# Recognizing the nonpolar and charged surfaces of a PDZ domain-containing protein

This site on a PDZ domain-containing protein poses a problem of mixed chemistry. Nonpolar side chains lie among acidic and basic ones, spread over helices, strands and loops. A binder must cover the former while compensating the latter for any water they lose.

Target sequence: TAGISFAIPSDKIRQFLAESYDRQKDAKKKYIGVRMMTLTPALAKELKTRHRDFPDITSGAYVMEVIAKTPAANGGLKDHDVIISINGQRISTATDVSAAIKRDDVLRIVVRRGNEDAILTIMPMEIDP

Starting design, a three-helix minibinder of 63 residues: SSSSSSSSAEIKELIKELLEILKEQGNDEIVNMFKFVDIDDMNDEDAENVAYFLIERFLRSSQ

Computed backbone of the complex, before any changes:
């Protein structure tokens, strides 16, 4: 083989990253530094087969990755957490989390971690003031 | 998927392309996480998060 990864859709990746960043910057979006997606029963079932300690729930916002050196990381959020509540409001989707980040300056976040709940305090920061 | 439709469809197409590349590179753990996820039914928030996640994993694996 040629020894390089020329099958990569690098133009599409670069375009997605640039457009997404500009959109978020223009909206002055706040963030905590997490990649998440809405937990569904199907995803929960798959995650339980891979992660023995994955919680026995089927809804919430699943944390795929916590980005280092961010409010989420400093506040104690971990990969594979499921966010179930923020500031007393139930979280069912990733959109619910984004709404809370936009609305509030201090987030008291309840996560299901293994078979226990953890309560974290996280303050969002602006992407590019 | 061969559609050249809206930006939401473009993001979902990128997700599918990235998953195929990761599968060819042997990253079955990540690919299998999405095995039963209906990419076409993702809302925009999920699609954007998943795209970022997959791009980061792809770039990490190609380093």
């Amino acid at each position: 083989t040629a020894g390089i990864s020329f099958a990569i859709p690098s133009d599409k990746i670069r375009q997605f990253l640039a457009e997404s960043y500009d959109r978020q910057k223009d909206a002055k979006k706040k963030y905590i530094g997490v990649r998440m997606m809405t937990l569904t029963p199907a995803l929960a079932k798959e995650l339980k087969t891979r992660h023995r300690d994955f919680p026995d729930i089927t809804s919430g916002a699943y944390v795929m990755e916590v980005i280092a050196k961010t409010p989420a990381a400093n506040g104690g959020l971990k990969d594979h957490d499921v966010i179930i509540s923020i500031n007393g409001q139930r979280i069912s989707t990733a959109t619910d989390v984004s709404a809370a980040i936009k609305r509030d300056d201090v987030l008291r976040i309840v996560v299901r971690r293994g078979n226990e709940d953890a309560i974290l305090t996280i303050m969002p920061m602006e992407i590019d003031p | 998927s061969s559609s050249s439709s809206s930006s939401s469809a473009e993001i979902k197409e990128l997700i599918k392309e990235l998953l195929e590349i990761l599968k060819e590179q042997g990253n079955d753990e990540i690919v299998n996480m999405f095995k039963f996820v209906d990419i076409d039914d993702m809302n925009d928030e999920d699609a954007e998060n998943v795209a970022y996640f997959l791009i980061e994993r792809f770039l990490r694996s190609s380093q």

However plausible, the structures and binding effects described here were computed, not measured. All changes were made in the binder.

## Trial 1: E45R, N49L, I55T

In helix 3, Glu45 hydrogen-bonded to target Ser98, Asn49 bonded to the backbone of target Met36, and Ile55 lay against target Ile13 and Phe16. The variant was predicted to bind far less strongly than the starting design. It could not be placed reliably on the target, so the cause remained uncertain, although both polar and nonpolar contacts were at stake.

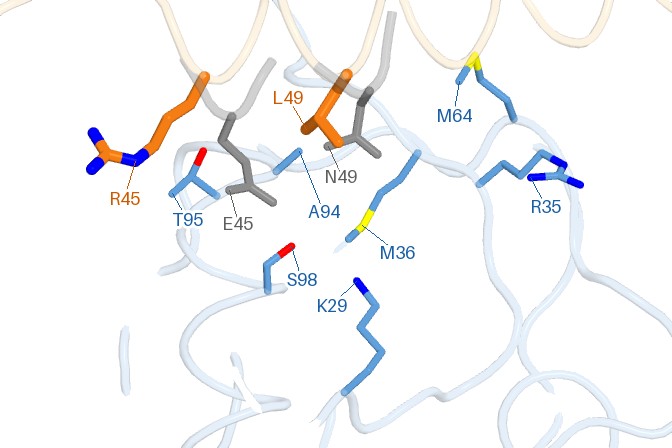
E45R and N49L near target Met36 and Ser98, with old side chains gray, new ones orange and target residues blue. The close-ups each come from a single predicted structure, whose polar contacts are dashed; the text follows the consensus of the predictions, so the two can differ.

## Trial 2: E29F, E48K

Glu29 in helix 2 grazed target His51, while Glu48 in helix 3 touched target Phe16, hydrogen-bonded to Ser20 and Gln24, and paired with Arg23. Per the model, these changes probably impaired recognition severely. Phe29 only brushed target Arg50, and Lys48 kept just the Phe16 contact. Replacing a salt bridge with like charges was the likelier cause.

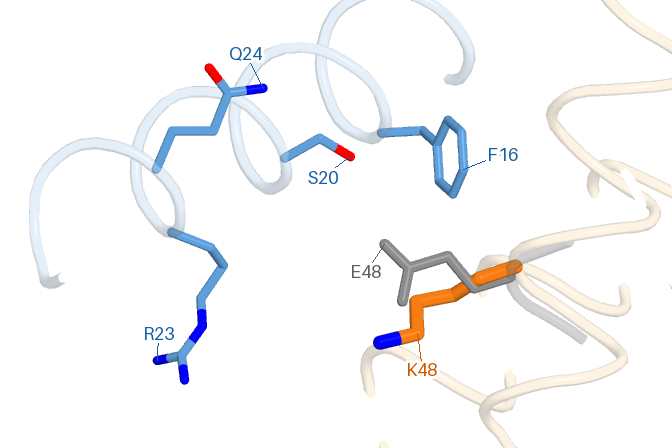
E48K with target Phe16, Ser20, Arg23 and Gln24.

## Trial 3: E17P, I55P

Glu17 in helix 1 formed a salt bridge with target Lys12, and Ile55 covered target Ile13 and Phe16. In this model, the prolines appeared to leave the binder far worse at binding. No dependable complex emerged. Proline lacks a backbone amide hydrogen and may have disrupted either helix.

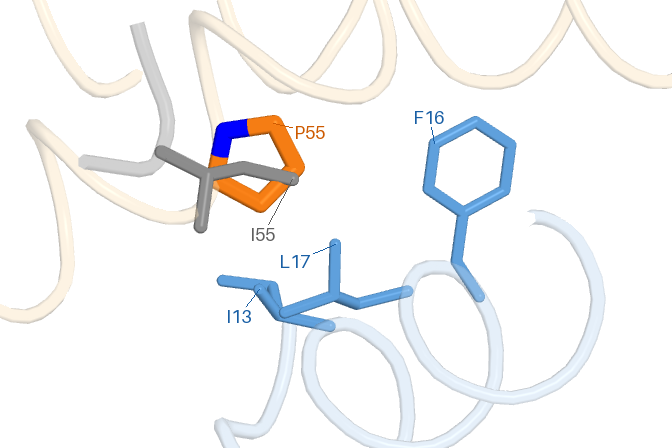
I55P with target Ile13, Phe16 and Leu17.

## Trial 4: S3M, S7E

Neither Ser3 in the N-terminal loop nor Ser7 in helix 1 had a lasting target contact. Replacing them tended to improve predicted binding, and both changes were carried forward. Met3 rested against target Arg23 while Glu7 formed a salt bridge with it. Together these gains apparently outweighed the approach of Glu7 to the acidic target Glu19.

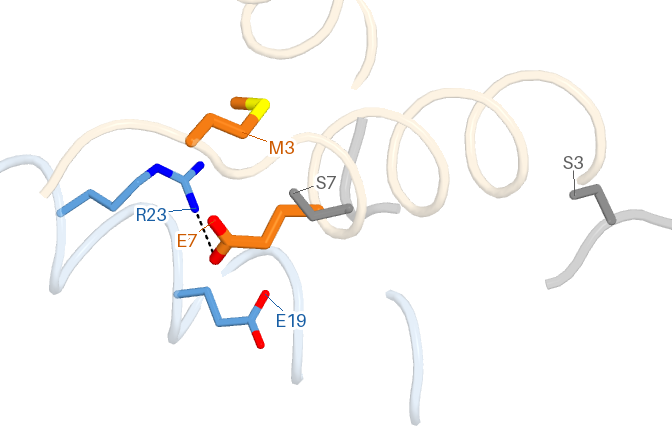
S7E and S3M with target Glu19 and Arg23.

## Trial 5: D28M, F53Y, I55V

Asp28 in helix 2 had no steady partner, Phe53 in helix 3 lay on target Arg35, Met64 and Glu65, and Ile55 met target Ile13 and Phe16. Computed affinity turned out about unchanged, and the variant was set aside. Met28 stayed free, Tyr53 kept target Met64 and Glu65, and Val55 added target Leu17. The two conservative replacements evidently preserved enough packing.

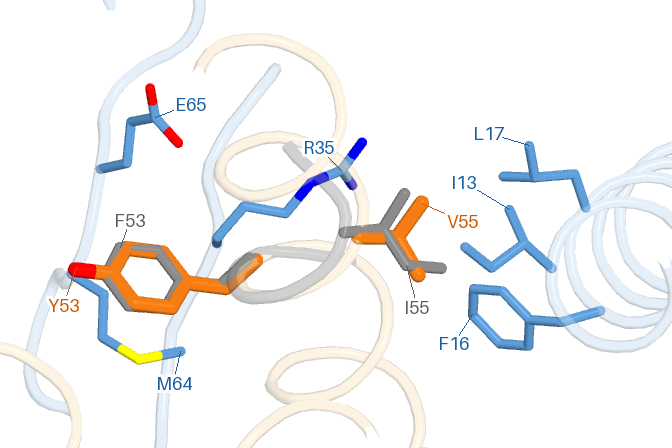
I55V and F53Y with target Ile13, Phe16, Leu17, Met64 and Glu65.

## Trial 6: N32R, F36A, E56R

In helix 2, Asn32 touched target Arg50 and Phe36 skimmed target Ala42 and Glu46. Glu56 in helix 3 paired with target Arg35 but sat near target Glu65. So changed, the binder was expected to bind more strongly, and all three changes were kept.

Arg56 formed a salt bridge with target Glu65 and reached Ile67, Ala36 settled against target Glu46, and Arg32 stayed by target Arg50 despite their like charges. Turning repulsion into attraction at position 56 was a plausible explanation, though it was not tested alone.

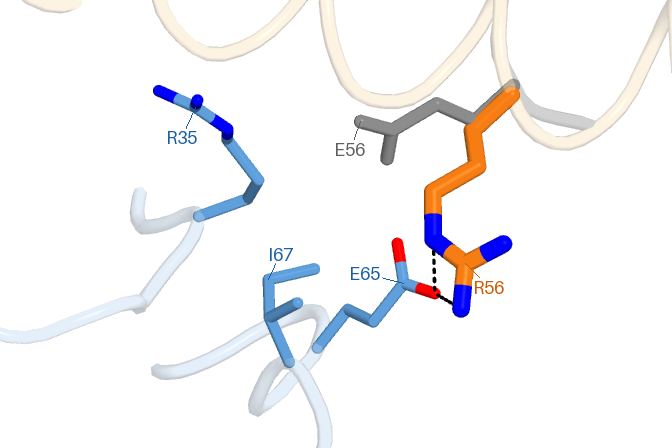
E56R with target Arg35, Glu65 and Ile67.

## Trial 7: M42Y, E45Y

Loop residue Met42 scarcely reached target Met37, while Glu45 paired with target Lys29 and hydrogen-bonded to Ser98. The variant was predicted to bind less strongly than the best design so far. Tyr42 lay on target Met37 and Tyr45 on target Met36, Ala94 and Ser98, but this packing probably could not repay the lost polar bonds.

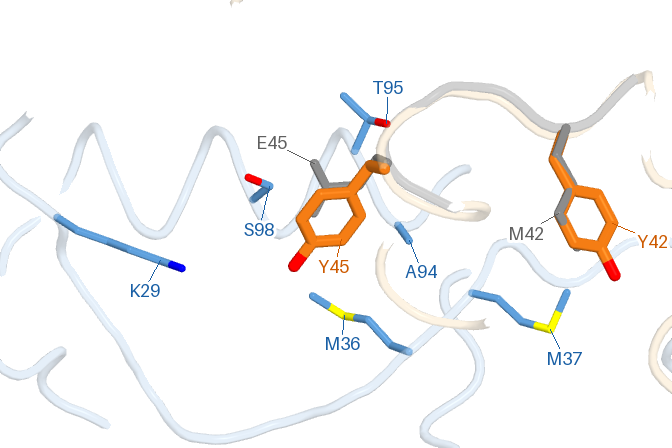
E45Y and M42Y with target Lys29, Met37 and Ser98.

## Trial 8: S1W, E7D, R56L

Terminal Ser1 grazed target Arg23 and Ala27, while Glu7 and Arg56 paired with target Arg23 and Glu65, respectively. Per the model, the changes probably impaired recognition. Trp1 added little, and both salt bridges disappeared, which likely explained the decline. Asp7 seemed too short to reach its partner yet remained near target Glu19, and Leu56 had no charge to offer.

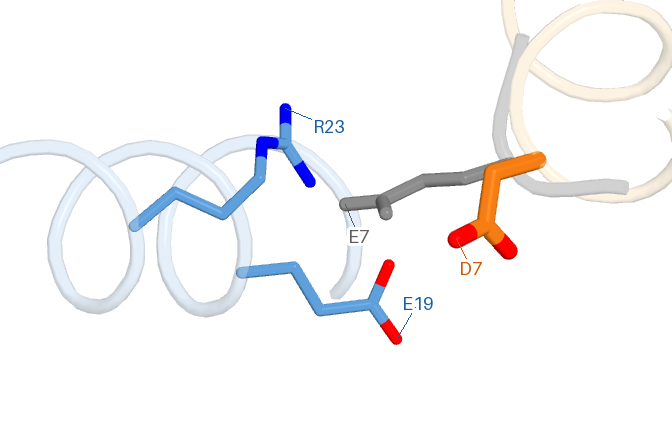
E7D with target Glu19 and Arg23.

## Trial 9: S1N, R32D, Y52F

Ser1 lay at the fringe and Arg32 beside target Arg50. Tyr52 in helix 3 nestled among target Phe16, Leu17 and Arg35, hydrogen-bonding to Ser20 and Gln24. The modelled binder appeared no better or worse at binding, and the changes were not kept. Asn1 remained peripheral, Asp32 gained a salt bridge to target Arg50, and Phe52 kept the packing without the hydrogen bonds. Either these effects were small or they cancelled.

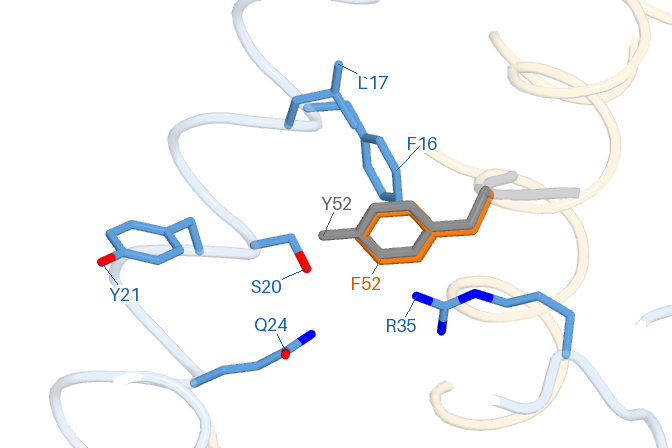
Y52F with target Phe16, Ser20 and Gln24.

## Trial 10: E24V, Y52W

Glu24 in helix 1 brushed target Phe6, and Tyr52 bonded to target Ser20 and Gln24. The replacements tended to leave predicted binding alone and were not retained. Val24 made firmer contact with target Phe6, while Trp52 preserved the ring packing and the Ser20 bond, suggesting room for a larger aromatic group.

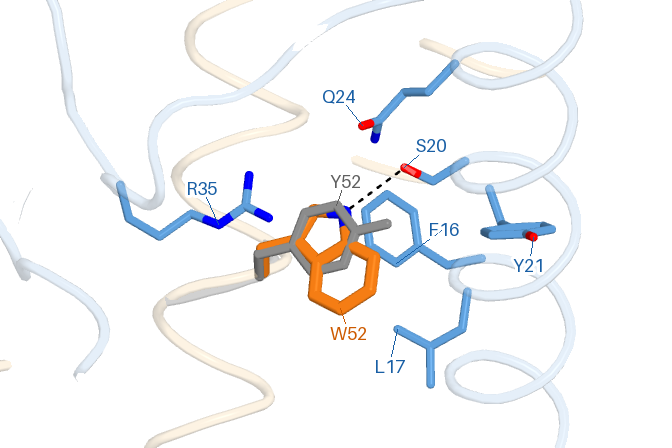
Y52W with target Phe16, Leu17, Ser20 and Arg35.

## Trial 11: N49F, R56W

Asn49 hydrogen-bonded to the backbone of target Met36, and Arg56 paired with target Glu65. Computed affinity turned out lower. Phe49 lay against target Met36 and Ala94, while Trp56 met target Arg35, which lost its contact with binder Tyr52. The rings probably failed to compensate for the polar bonds they replaced.

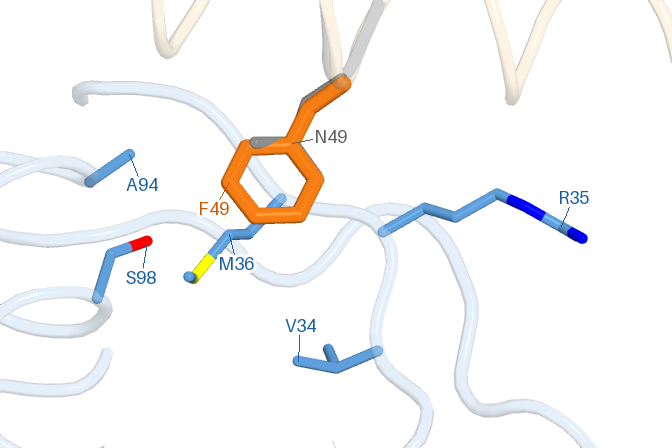
N49F with target Arg35, Met36 and Ala94.

## Trial 12: E29D, F53L, F58N

Glu29 now engaged target Arg50 and His51, Phe53 covered target Met64 and Glu65, and Phe58 in helix 3 covered target Ile8 and Ile13. With these changes, the binder was expected to bind less strongly. Asp29 kept its salt bridge but lost the His51 bond, Leu53 kept its partners, and Asn58 disengaged. Uncovering the target isoleucines was a likely contributor.

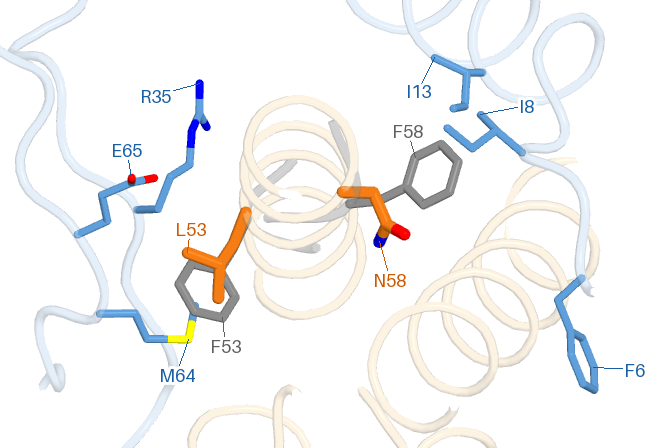
F53L and F58N with target Ile8, Ile13, Met64 and Glu65.

## Trial 13: E24R, Y52F

Glu24 lightly touched target Phe6, and the Tyr52 hydroxyl engaged target Ser20 and Gln24. The variant was predicted to bind about as strongly as the best design so far, which stood. Arg24 found no steady partner and Phe52 again preserved the packing, suggesting that the hydroxyl contributed little.

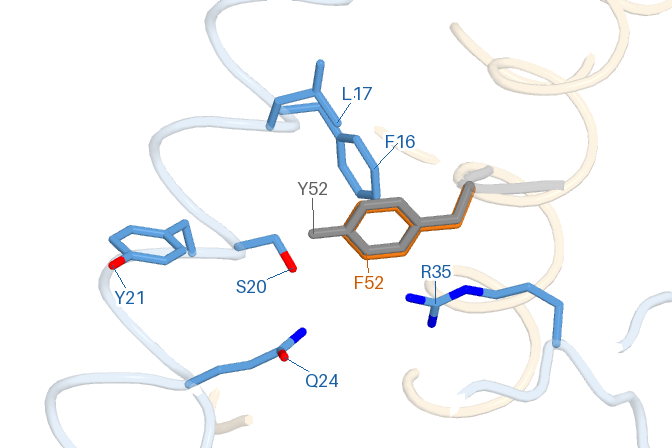
Y52F with target Leu17, Ser20, Gln24 and Arg35.

## Trial 14: I11T, D44S

Ile11 in helix 1 rested on target Phe16, whereas Asp44 in helix 3 had no stable contact. Per the model, the changes probably left recognition intact, and neither was adopted. Thr11 still met the target ring, perhaps through its methyl group, and Ser44 remained unengaged.

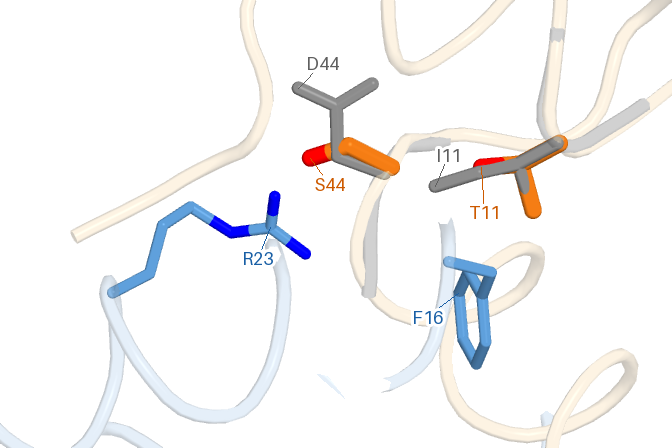
I11T and D44S with target Phe16 and Arg23.

## Trial 15: I11T, Y52F

Ile11 and Tyr52 both bordered target Phe16. In this model, changing them together appeared to leave binding no better or worse, and the best design so far stood. Both new side chains kept their packing partners, again implying that the hydrogen bonds of Tyr52 were dispensable.

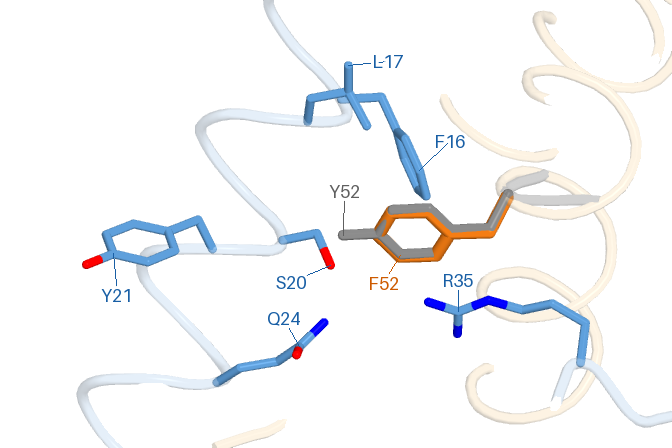
Y52F with target Phe16, Leu17 and Ser20.

## Trial 16: E17Q, Y52L

Glu17 paired with target Lys12, and Tyr52 spanned target Phe16, Leu17, Ser20 and Arg35. The changes tended to leave predicted binding as it was and were not kept. Gln17 hydrogen-bonded to target Lys12, and Leu52 retained only Phe16 and Arg35. Neighbors may have compensated, since binder Ile55 reached target Leu17 and binder Phe53 reached target Arg35.

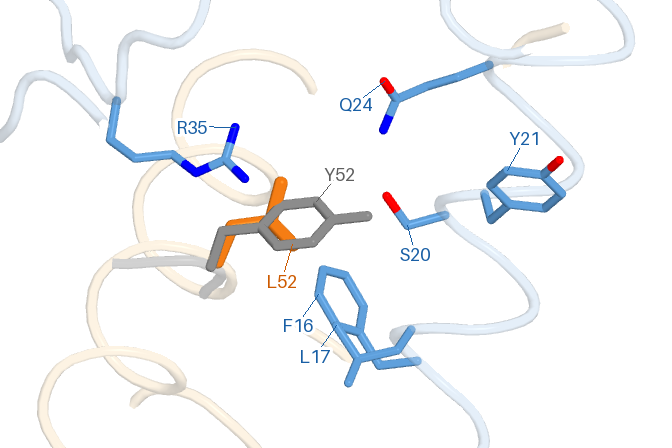
Y52L with target Phe16, Leu17 and Arg35.

## Trial 17: R32E, F53M

Arg32 lay against target Arg50, and Phe53 against target Met64 and Glu65. Computed affinity turned out lower. Unlike the earlier aspartate, Glu32 approached target Glu46 without pairing with Arg50. Met53 kept its partners and added target Arg35. Repulsion or loss of the aromatic ring could have been responsible, but the contacts did not settle which.

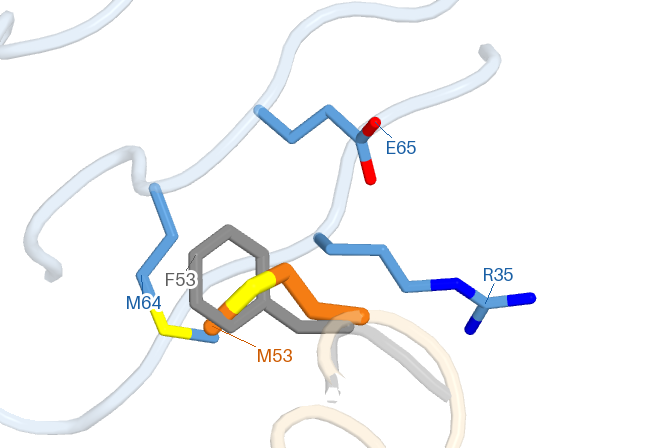
F53M with target Arg35, Met64 and Glu65.

## Trial 18: E7R, E24V, D46I

Glu7 paired with target Arg23, Glu24 grazed target Phe6, and Asp46 in helix 3 hydrogen-bonded to both the backbone and side chain of target Thr38. So changed, the binder was expected to bind far less strongly.

Ile46 left target Thr38 for Ala94. Arg7 paired with target Glu19 but faced the like charge of Arg23, which lost contact with binder Met3. Val24 met target Phe6 as it had harmlessly in trial 10, so the damage probably arose at position 46, position 7 or both.

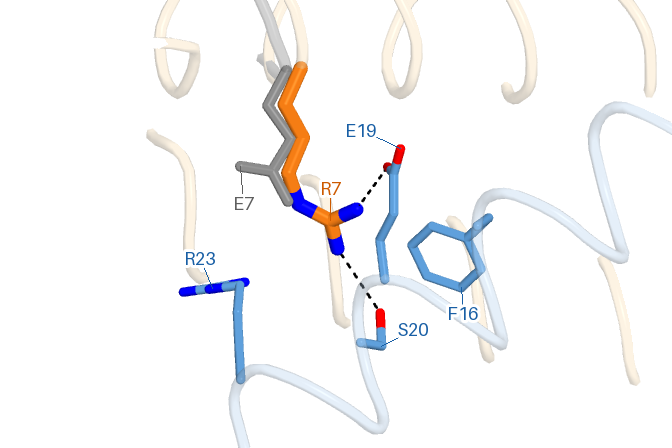
E7R with target Glu19, Ser20 and Arg23.

## What this target wants from a binder

The best design overall came from trial 6 and carried S3M, S7E, N32R, F36A and E56R. It was predicted to bind far better than the starting design, with a confidently modelled interface.

Final sequence: SSMSSSESAEIKELIKELLEILKEQGNDEIVRMFKAVDIDDMNDEDAENVAYFLIRRFLRSSQ

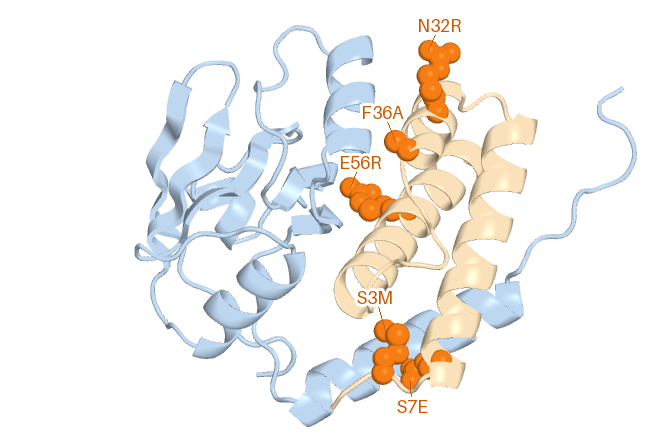
The final complex, with the target pale blue, the binder pale orange and side chains that differ from the start as orange spheres.

The predictions favored nonpolar cover for target Ile8, Ile13 and Phe16, supplied by binder residues including Leu14, Ile55 and Phe58. Binder Phe34, Val37 and Val50 surrounded target Met37, though they were never varied. Position 52 accepted tyrosine, phenylalanine, tryptophan or leucine, while variants with an aromatic ring at 53 fared best.

Around this core, the predictions favored matched polar partners: binder Glu7 and Glu48 for target Arg23, with Met3 alongside, Glu45 for target Lys29 and Ser98, and Arg56 for target Glu65. Binder Asp46 and Asn49 supplied hydrogen bonds to the target strand at Thr38 and Met36.

They disfavored helical prolines, charge reversal beside target Arg23, a shorter acid at position 7, small polar residues at 55 or 58, and hydrophobic or aromatic replacements at 45, 46, 49 or 56. Because every trial combined changes, each preference for a single position remains an inference.